# Design review: an antibody Fv against a Pseudomonas veronii glyoxalase superfamily protein

Target, a glyoxalase superfamily protein from Pseudomonas veronii (residues unprefixed): MTTIETLKSQAKRLRTHLSANNIPLSHSQTLEAVAVMHGHRDWNTVSAMSKVAALQQEREPLMVYVTPDTSADELRGDVENLLRRAPMVIRFRLDTRITFEQARFARSVATEVEHVGVKVEFDSPL

Starting Fv (heavy chain H: and light chain L:, each numbered sequentially): VH: QVQLVQSGAEVKKPGASVKVSCKASGYTFTDYYMSWVRQAPGQGLEWMGWIDPDDGKTSYNQKLQGRVTMTTDTSTSTAYMELRSLRSDDTAVYYCARALVPNILGAAYWGQGTLVTVSS VL: DIVMTQSPDSLAVSLGERATINCKSSQSLTLSLLNRQLLTWYQQKPGQPPKLLIYWASTRASGVPDRFSGSGSGTDFTLTISSLQAEDVAVYYCQSTYKKILTFGQGTKLEIK

Computed backbone of the complex, before any changes:
Amino acid sequence: MTTIETLKSQAKRLRTHLSANNIPLSHSQTLEAVAVMHGHRDWNTVSAMSKVAALQQEREPLMVYVTPDTSADELRGDVENLLRRAPMVIRFRLDTRITFEQARFARSVATEVEHVGVKVEFDSPL
Amino acid sequence: QVQLVQSGAEVKKPGASVKVSCKASGYTFTDYYMSWVRQAPGQGLEWMGWIDPDDGKTSYNQKLQGRVTMTTDTSTSTAYMELRSLRSDDTAVYYCARALVPNILGAAYWGQGTLVTVSS
Amino acid sequence: DIVMTQSPDSLAVSLGERATINCKSSQSLTLSLLNRQLLTWYQQKPGQPPKLLIYWASTRASGVPDRFSGSGSGTDFTLTISSLQAEDVAVYYCQSTYKKILTFGQGTKLEIK
């Protein structure tokens, strides 16, 4: 039937339209409205149904890869691009071959990501 | 619509405790930190602490001397702030405030406030 | 421990004129790698909770009129109201975020002259 991603898409389009007409709704408000439009009690009900369907797939954070070839400017730029997407979580994967200095710099950038309000995780080296 | 609805005003005696509730709706409760901020009559804003509803992690203002405890009940999307060993200078309006972003930065949405009066 | 100091404590400005409120922190609020300023401005009217105006020193929150602008970096920050309206009468607070600790300035009361 209608997937949670379809409902989220509908909420995004609804919010864009209402905002353009000076009726600002939050993301959560539009999700609730879309849930009710589809006959559900609330968004929590839709979300619970989706969690059952997605149990084998965890929410994926946005990834930043740091390799021996990654410059400081490239790392900073990659993080800035991800931050524009308003992520919940950014996960850093540090290649085992990077220098101590690259790892230290990456951790400094990660610290600042936390300070701007995004949660940070570090993936295990593989 | 994000909405934070707090429990009603309370009158307490010095030495007692107060527990203020903040029921959240209109967003995924565990996605955002909740801060508590108080304002004594005619005074400025004072941050009391935050809680991450996702894992229960907290950080408190040192000036409250370990008298504060913040908790959440994710099944009811409700945050709680308990202040113990009340003193008369704890008389204030207490606000819950949801963080602007998934981590703590500032507060975008505020509850209506709960007046707590501490008097003999 | 960060100390946030606002100036002036109060000011009166004629309708349609520019209002300027300053905020100074005891430590730099600039993230050097990501170049973000961890400074937030709030407006509070009597009997109401604070309302978010500006975050990251210069980014207006949703629904905030264009006449509100923020600037500054490091330790010195400014809130400017380019053309004061009657509805802008309020107390204004700056707030720092440092290592996930929030610290408010003492507030600046803005009145119509």
């Amino acid at each position: 039937m209608t997937t949670i991603e379809t409902l989220k898409s509908q909420a995004k389009r609804l919010r864009t339209h209402l905002s353009a007409n000076n009726i600002p709704l939050s993301h959560s408000q539009t999700l609730e409205a879309v849930a009710v439009m589809h006959g559900h009690r609330d968004w929590n009900t839709v979300s619970a149904m989706s969690k059952v369907a997605a149990l084998q797939q965890e929410r994926e954070p946005l990834m930043v890869y740091v390799t021996p070839d990654t410059s400081a400017d490239e790392l900073r730029g990659d993080v800035e691009n991800l931050l524009r997407r308003a992520p919940m979580v950014i996960r850093f994967r540090l290649d085992t071959r990077i220098t101590f200095e690259q790892a230290r710099f990456a951790r400094s950038v990660a610290t600042e990501v936390e300070h701007v309000g995004v949660k940070v995780e570090f993936d295990s080296p593989l | 619509q994000v909405q934070l609805v707090q429990s009603g005003a309370e009158v307490k005696k010095p030495g007692a405790s107060v527990k203020v509730s903040c029921k959240a709706s209109g967003y995924t409760f565990t996605d955002y930190y909740m801060s508590w901020v108080r304002q004594a009559p005619g005074q400025g804003l004072e941050w009391m602490g935050w809680i991450d509803p996702d894992d229960g992690k907290t950080s408190y203002n040192q000036k409250l001397q370990g008298r504060v405890t913040m908790t959440t009940d994710t099944s009811t999307s409700t945050a709680y702030m308990e202040l113990r060993s009340l003193r008369s200078d704890d008389t204030a309006v207490y606000y819950c405030a949801r963080a602007l972003v998934p981590n703590i930065l500032g507060a975008a949405y505020w509850g209506q406030g709960t007046l707590v009066t501490v008097s003999s | 421990d960060i100390v946030m100091t606002q100036s002036p404590d109060s000011l009166a400005v004629s309708l349609g004129e520019r209002a300027t409120i300053n905020c100074k922190s005891s430590q730099s609020l600039t993230l050097s790698l990501l170049n973000r300023q961890l400074l937030t401005w709030y407006q509070q009217k009597p009997g109401q909770p604070p309302k978010l105006l500006i975050y990251w020193a210069s980014t207006r929150a949703s629904g905030v009129p264009d006449r509100f602008s923020g600037s500054g970096s490091g330790t010195d920050f400014t809130l400017t109201i380019s053309s004061l309206q009657a509805e802008d009468v309020a107390v204004y607070y700056c707030q720092s975020t440092y290592k996930k600790i929030l610290t408010f300035g003492q507030g600046t009361k803005l009145e119509i002259k």

Every structure and every effect on binding described here comes from computation, not experiment.

Step 1. H:L105F/L:R36W is likely to bind far more loosely than the starting design, which remains the reference. In the reference, L:R36 in CDR-L1 forms a salt bridge with E80 and rests against V116, while H:L105 in CDR-H3 only grazes H115 and V116. Tryptophan cannot supply that charge pairing, a plausible cost. The variant has no reliable pose, however, so its contacts cannot be read.

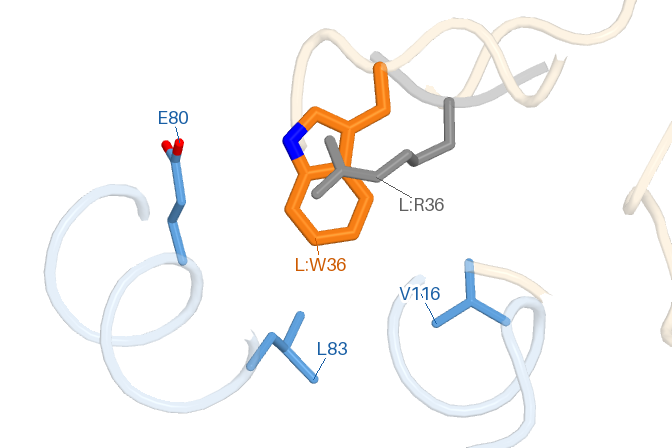
L:R36W near E80, L83 and V116, with the old side chain gray, the new one orange and target residues blue. The close-ups each come from a single predicted structure, whose polar contacts are dashed; the text follows the consensus of the predictions, so the two can differ.

Step 2. The L:L33S/L:R36K mutant should bind more avidly, and it becomes the reference. In CDR-L1, L:S33 keeps the leucine's backbone hydrogen bonds to R76 and E112 and its packing on F105, S108 and V109, while its hydroxyl adds bonds to S108 and E112. L:K36 lies against E80, without the arginine's salt bridge in this model. The pose also shifts: H:Y33 bonds to the G117 backbone in place of H:N103, and H:D54 pairs with K119. A smaller residue at L:33 may help the loop settle, but the substitutions are not separated.

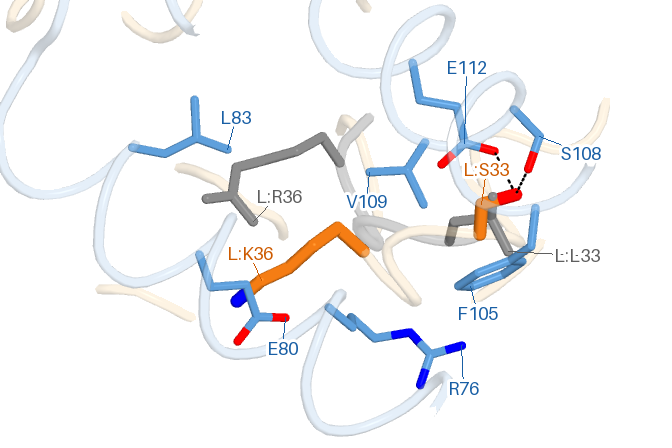
L:L33S/L:R36K with R76, E80, F105, S108, V109 and E112.

Step 3. For H:D52N/L:N35Q, the model expects binding to rise, and both substitutions are kept. Neutralizing H:D52 in CDR-H2 trades a salt bridge with K119 for packing on M88, while L:Q35 contacts R76 as the asparagine did. The pose moves again, bringing H:Y32 onto A86, H:Y33 onto M88 and H:P102 onto V116. H:D54 loses K119 too, and H:I104 loses a backbone bond to V116. The new packing appears to outweigh these polar losses.

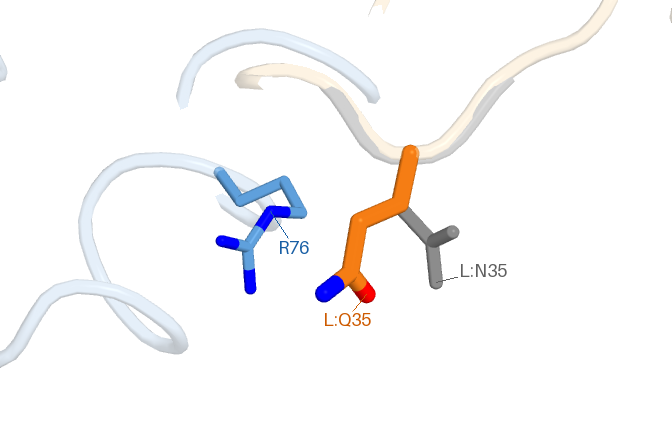
L:N35Q beside R76.

Step 4. With L:S33G/L:L34Y, predicted target engagement is greatly reduced, and the reference stands. L:S33 and L:L34 both hydrogen-bond to E112 through their backbones, and the leucine packs on V79, V109 and E112. No dependable pose emerges for the variant. Glycine may loosen the loop, or tyrosine may crowd the helices it rests on.

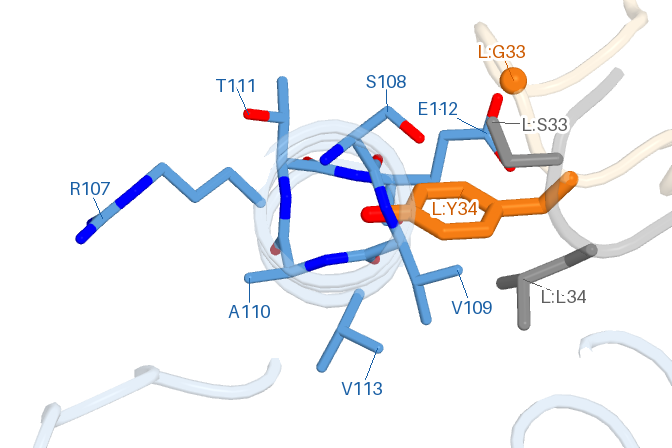
L:S33G/L:L34Y laid onto the earlier design's pose, with S108, V109, E112 and V113.

Step 5. H:D54Y/L:S33I is predicted to hinder binding severely and is dropped. Neither residue at H:54 makes a lasting target contact. L:I33 retains the backbone bonds and packing but lacks the hydroxyl that bonded to S108 and E112. In the heavy chain, H:Y32 leaves A86, H:N52 leaves M88, and H:P102 moves from V116 to M88. A bulky, branched side chain at L:33 may disturb how the whole Fv sits, though the tyrosine could also contribute.

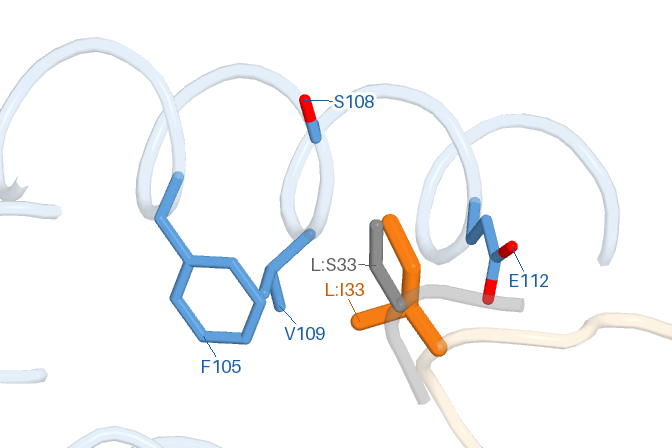
L:S33I with F105, S108, V109 and E112.

Step 6. Swapping in H:L105F/L:S33A should leave a weaker binder, so the reference is unchanged. H:F105 packs on L83, whereas the leucine packed on V116. L:A33 keeps the backbone bonds to R76 and E112 and the surrounding packing, but gives up the serine's side-chain bonds. Either loss could account for the decline.

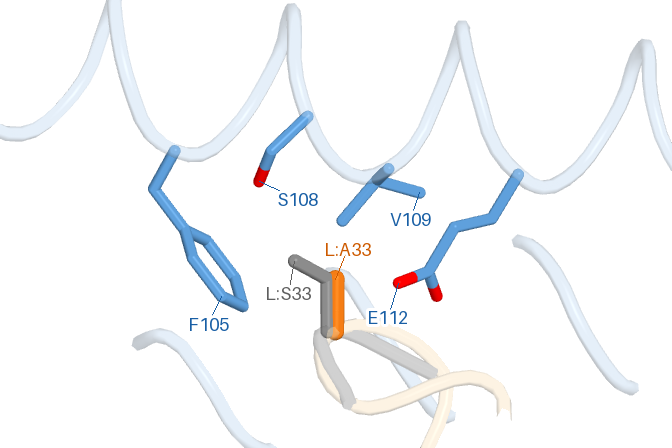
L:S33A with F105, S108, V109 and E112.

Step 7. H:V101P/L:S33A is likely tighter than the reference and replaces it. In CDR-H3, H:V101 only brushed L83, R84 and A86, whereas the proline sits against R84 and A86 and may stiffen the loop. L:A33 again keeps its backbone bonds, while L:L34 loses V109 and L:W56 loses E80. Steps 6 and 7 share both a reference and the alanine, so their difference lies in the heavy-chain substitutions. The serine hydroxyl is evidently dispensable, at least alongside H:P101.

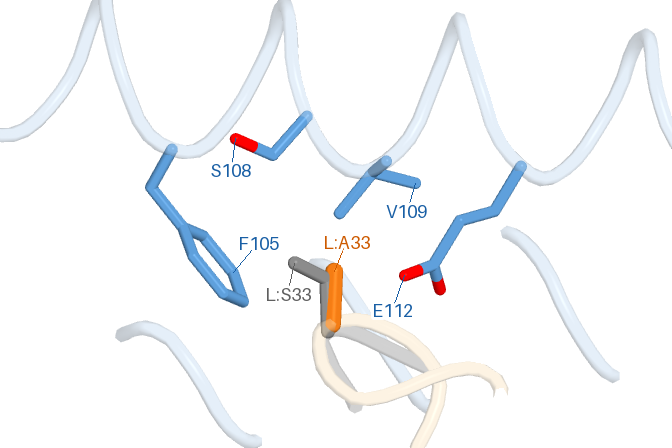
L:S33A among F105, S108, V109 and E112.

Step 8. The H:Y33H/L:L34I mutant should bind much less avidly and is set aside. In CDR-H1, histidine keeps the tyrosine's packing on M88 but not its hydrogen bond to the G117 backbone. L:I34 still bonds to E112 through its backbone, yet no longer packs on V79 or E112, and neighboring L:A33 slips off F105. Isoleucine branches closer to the backbone than leucine does, which may suit this spot poorly.

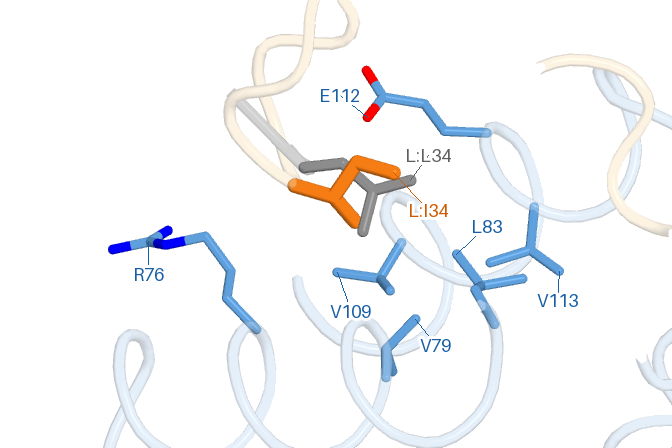
L:L34I with V79, V109, E112 and V113.

Step 9. For H:D54N/H:I104K, binding is expected to rise, and this becomes the reference. H:D54 only skimmed M88, and the asparagine has no steady contact. In CDR-H3, H:K104 packs on V116 and G117 as the isoleucine did and adds a backbone-to-backbone hydrogen bond with V116. H:P102 gains L83, while H:Y33 loses its G117 bond. The lysine forms no salt bridge, so any benefit may come from how its flexible side chain lets the loop lie.

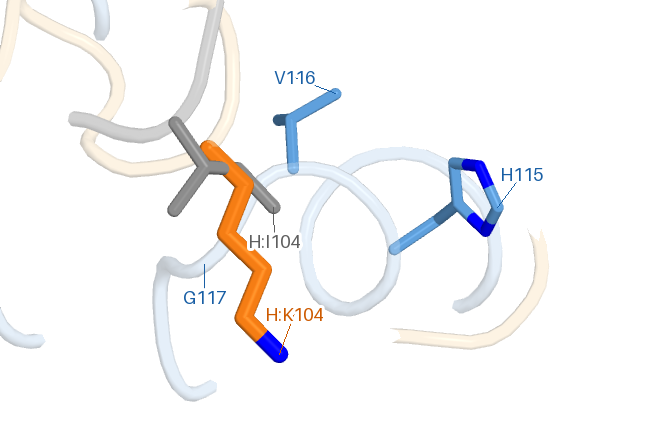
H:I104K with H115, V116 and G117.

Step 10. With H:L105F/L:L38R, modelled engagement is reduced, and neither substitution is kept. H:F105 spreads over H115, V116 and G117, where the leucine hardly reached V116. In CDR-L1, however, L:R38 gives up the leucine's packing on V116 and merely brushes H115. H:P102 and H:K104 also stop packing on V116, the lysine turning toward P87 and V118. Although H:N103 moves onto V116, the new arrangement seems a poorer fit around this hydrophobic residue.

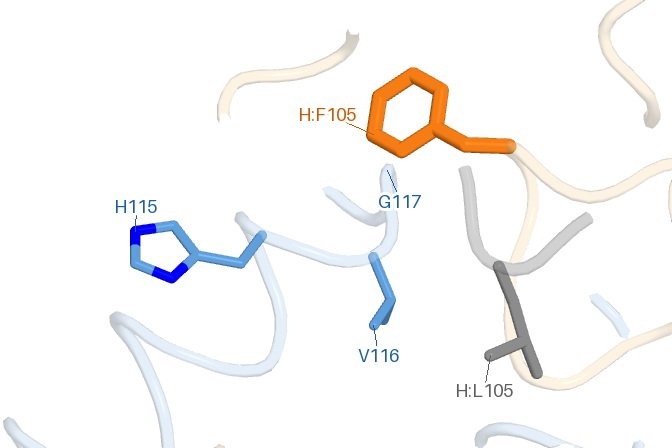
H:L105F with H115, V116 and G117, the old binder laid onto the new pose.

Step 11. L:L38I/L:Y98F is predicted to be about binding-neutral, and the reference stays. L:I38 packs on V116 just as the leucine does. In CDR-L3, tyrosine and phenylalanine at L:98 both make only glancing contact with H115. These conservative substitutions preserve the contacts, consistent with the unchanged outcome.

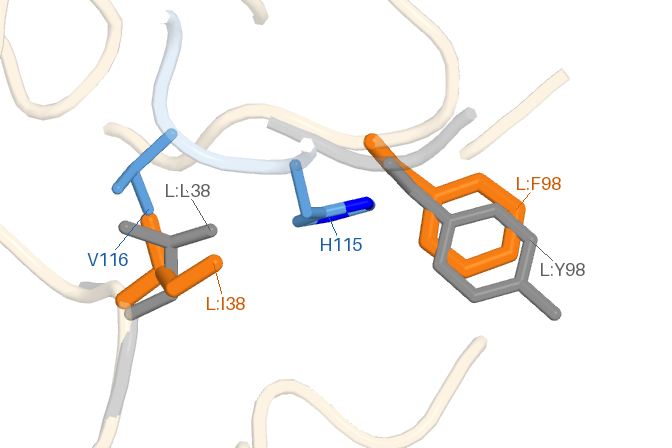
L:L38I/L:Y98F with H115 and V116.

Step 12. Swapping in H:K104I/L:L34Y should give a much weaker binder, and the pair is discarded. H:I104 keeps the lysine's packing and its backbone bond to V116. L:Y34 retains the leucine's contacts with V79 and E112 and extends to E80 and L83. The contacts do not explain the drop, although the ring may be too large to seat comfortably between the helices.

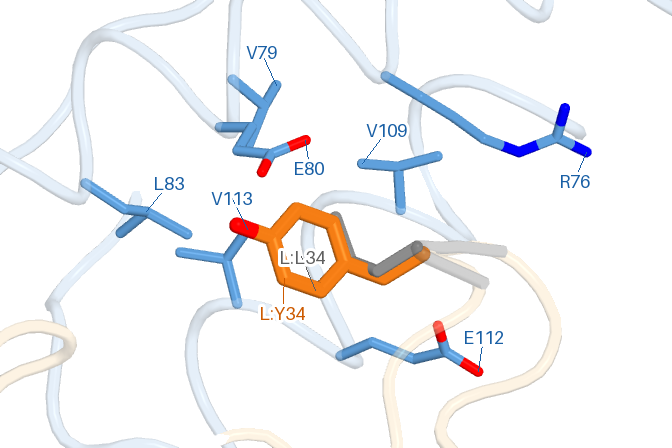
L:L34Y with V79, E80, L83 and E112.

Step 13. H:P101V/H:L105V is likely far looser than the reference, which is retained. Restoring valine at H:101 removes the packing on R84 and A86, and H:P102 moves from V116 to A86. H:V105 gains packing on V116 and H:Y33 regains its G117 bond, without rescuing the design. Together with step 7, this suggests that proline positions CDR-H3, though neither step tests it alone.

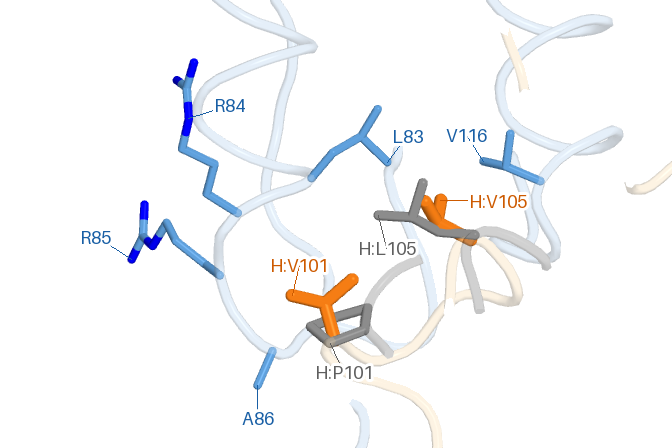
H:P101V/H:L105V with L83, R84, A86 and V116.

Step 14. The H:K104L/L:L34Y mutant should bind less avidly and is not carried forward. H:L104 preserves the lysine's contacts with V116 and G117. L:Y34 keeps its backbone bond to E112 and packs on R76, V79, E80 and L83, while L:K36 stops packing on E80 and L:L38 leaves V116. The ring may be displacing its loop neighbors. This variant differs from step 12 only at H:104, so leucine fares better there than isoleucine in this background.

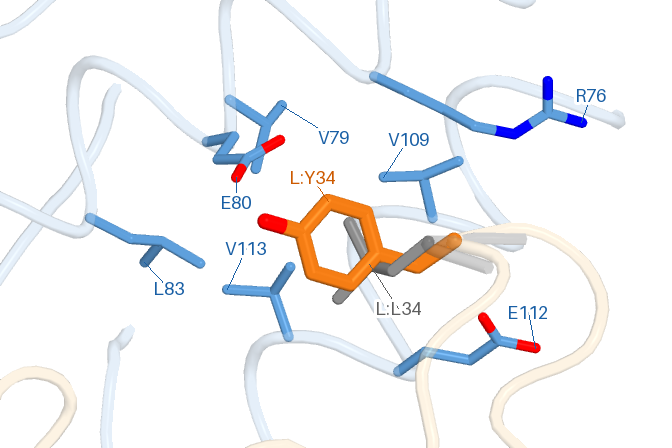
L:L34Y with R76, V79, E80 and L83.

Step 15. For H:K104W/L:K36D, the model expects binding to fall steeply, and the reference holds. In the reference, L:K36 forms a salt bridge with E80. Aspartate instead puts a negative charge beside that glutamate, and repulsion is a likely cost. H:W104 keeps the lysine's contacts and adds H115, but H:Y33 and H:N52 both lose M88, so the tryptophan may share responsibility.

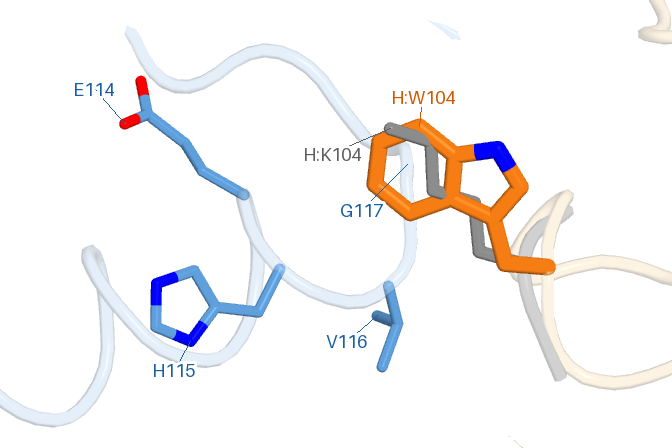
H:K104W with H115, V116 and G117.

Step 16. With H:N103Y/L:L31F, predicted engagement is sharply reduced, and the pair is dropped. In CDR-H3, H:N103 lightly touches M88, V116 and G117, and the tyrosine only grazes V116. In CDR-L1, L:F31 adds H115 to the leucine's contact with E112. H:Y33 regains its G117 bond, while H:K104 stops packing on V116. These modest changes do not clearly explain so large a decline.

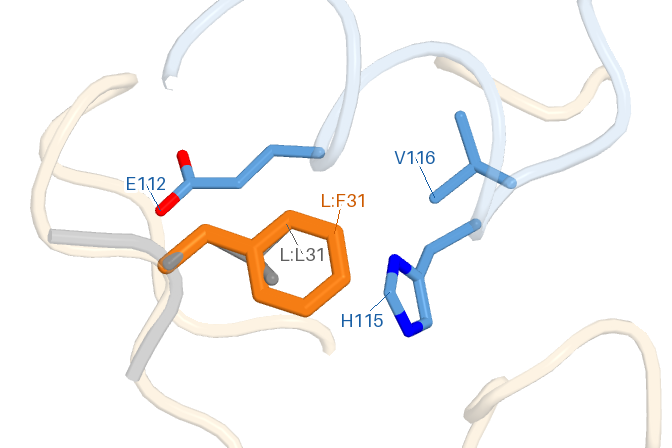
L:L31F with E112, H115 and V116.

The best design is the reference from step 9, carrying H:D52N/H:D54N/H:V101P/H:I104K and L:L33A/L:N35Q/L:R36K. It has a confidently modelled interface and is predicted to bind far better than the starting Fv.

Final design: VH: QVQLVQSGAEVKKPGASVKVSCKASGYTFTDYYMSWVRQAPGQGLEWMGWINPNDGKTSYNQKLQGRVTMTTDTSTSTAYMELRSLRSDDTAVYYCARALPPNKLGAAYWGQGTLVTVSS VL: DIVMTQSPDSLAVSLGERATINCKSSQSLTLSALQKQLLTWYQQKPGQPPKLLIYWASTRASGVPDRFSGSGSGTDFTLTISSLQAEDVAVYYCQSTYKKILTFGQGTKLEIK

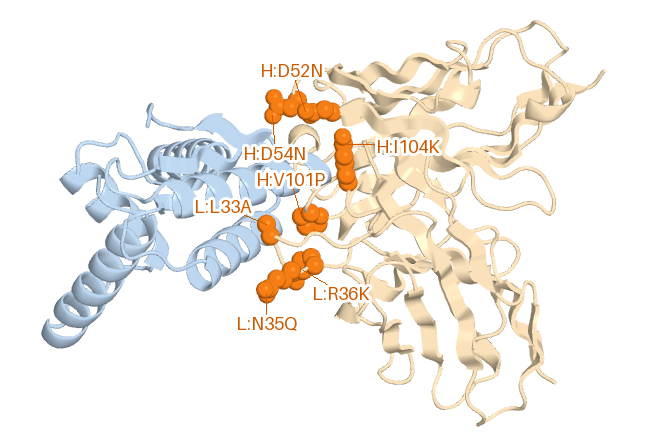
The whole final complex, with the target pale blue, the binder pale orange and side chains that differ from the start as orange spheres.

On the target's helical surface, the predictions favor a close-fitting CDR-L1. Backbone hydrogen bonds run from L:S32, L:A33 and L:L34 to E112, and from L:A33 to R76. A small side chain, alanine or serine, suits L:33 against F105, S108 and V109. Leucine is preferred at L:34 over V79, a positive charge at L:36 opposite E80, and leucine or isoleucine at L:38 against V116. L:T97 adds a backbone bond to H115.

Toward the adjoining loops, the predictions favor prolines at H:101 and H:102 covering L83, R84, A86 and V116, and lysine at H:104 with its backbone bonded to V116. H:Y32 packs on A86, and H:Y33 and a neutral H:N52 on M88. Salt bridges to K119 appear unnecessary.

The predictions disfavor tryptophan or aspartate at L:36, glycine or isoleucine at L:33, tyrosine or isoleucine at L:34, arginine at L:38, and phenylalanine or valine at H:105. Each was tried only alongside a second substitution, so these cautions are inferences. Every variant that places a new aromatic ring on an aliphatic or polar position is predicted to bind less well, even where it adds contacts, suggesting that this site rewards close fit over bulk.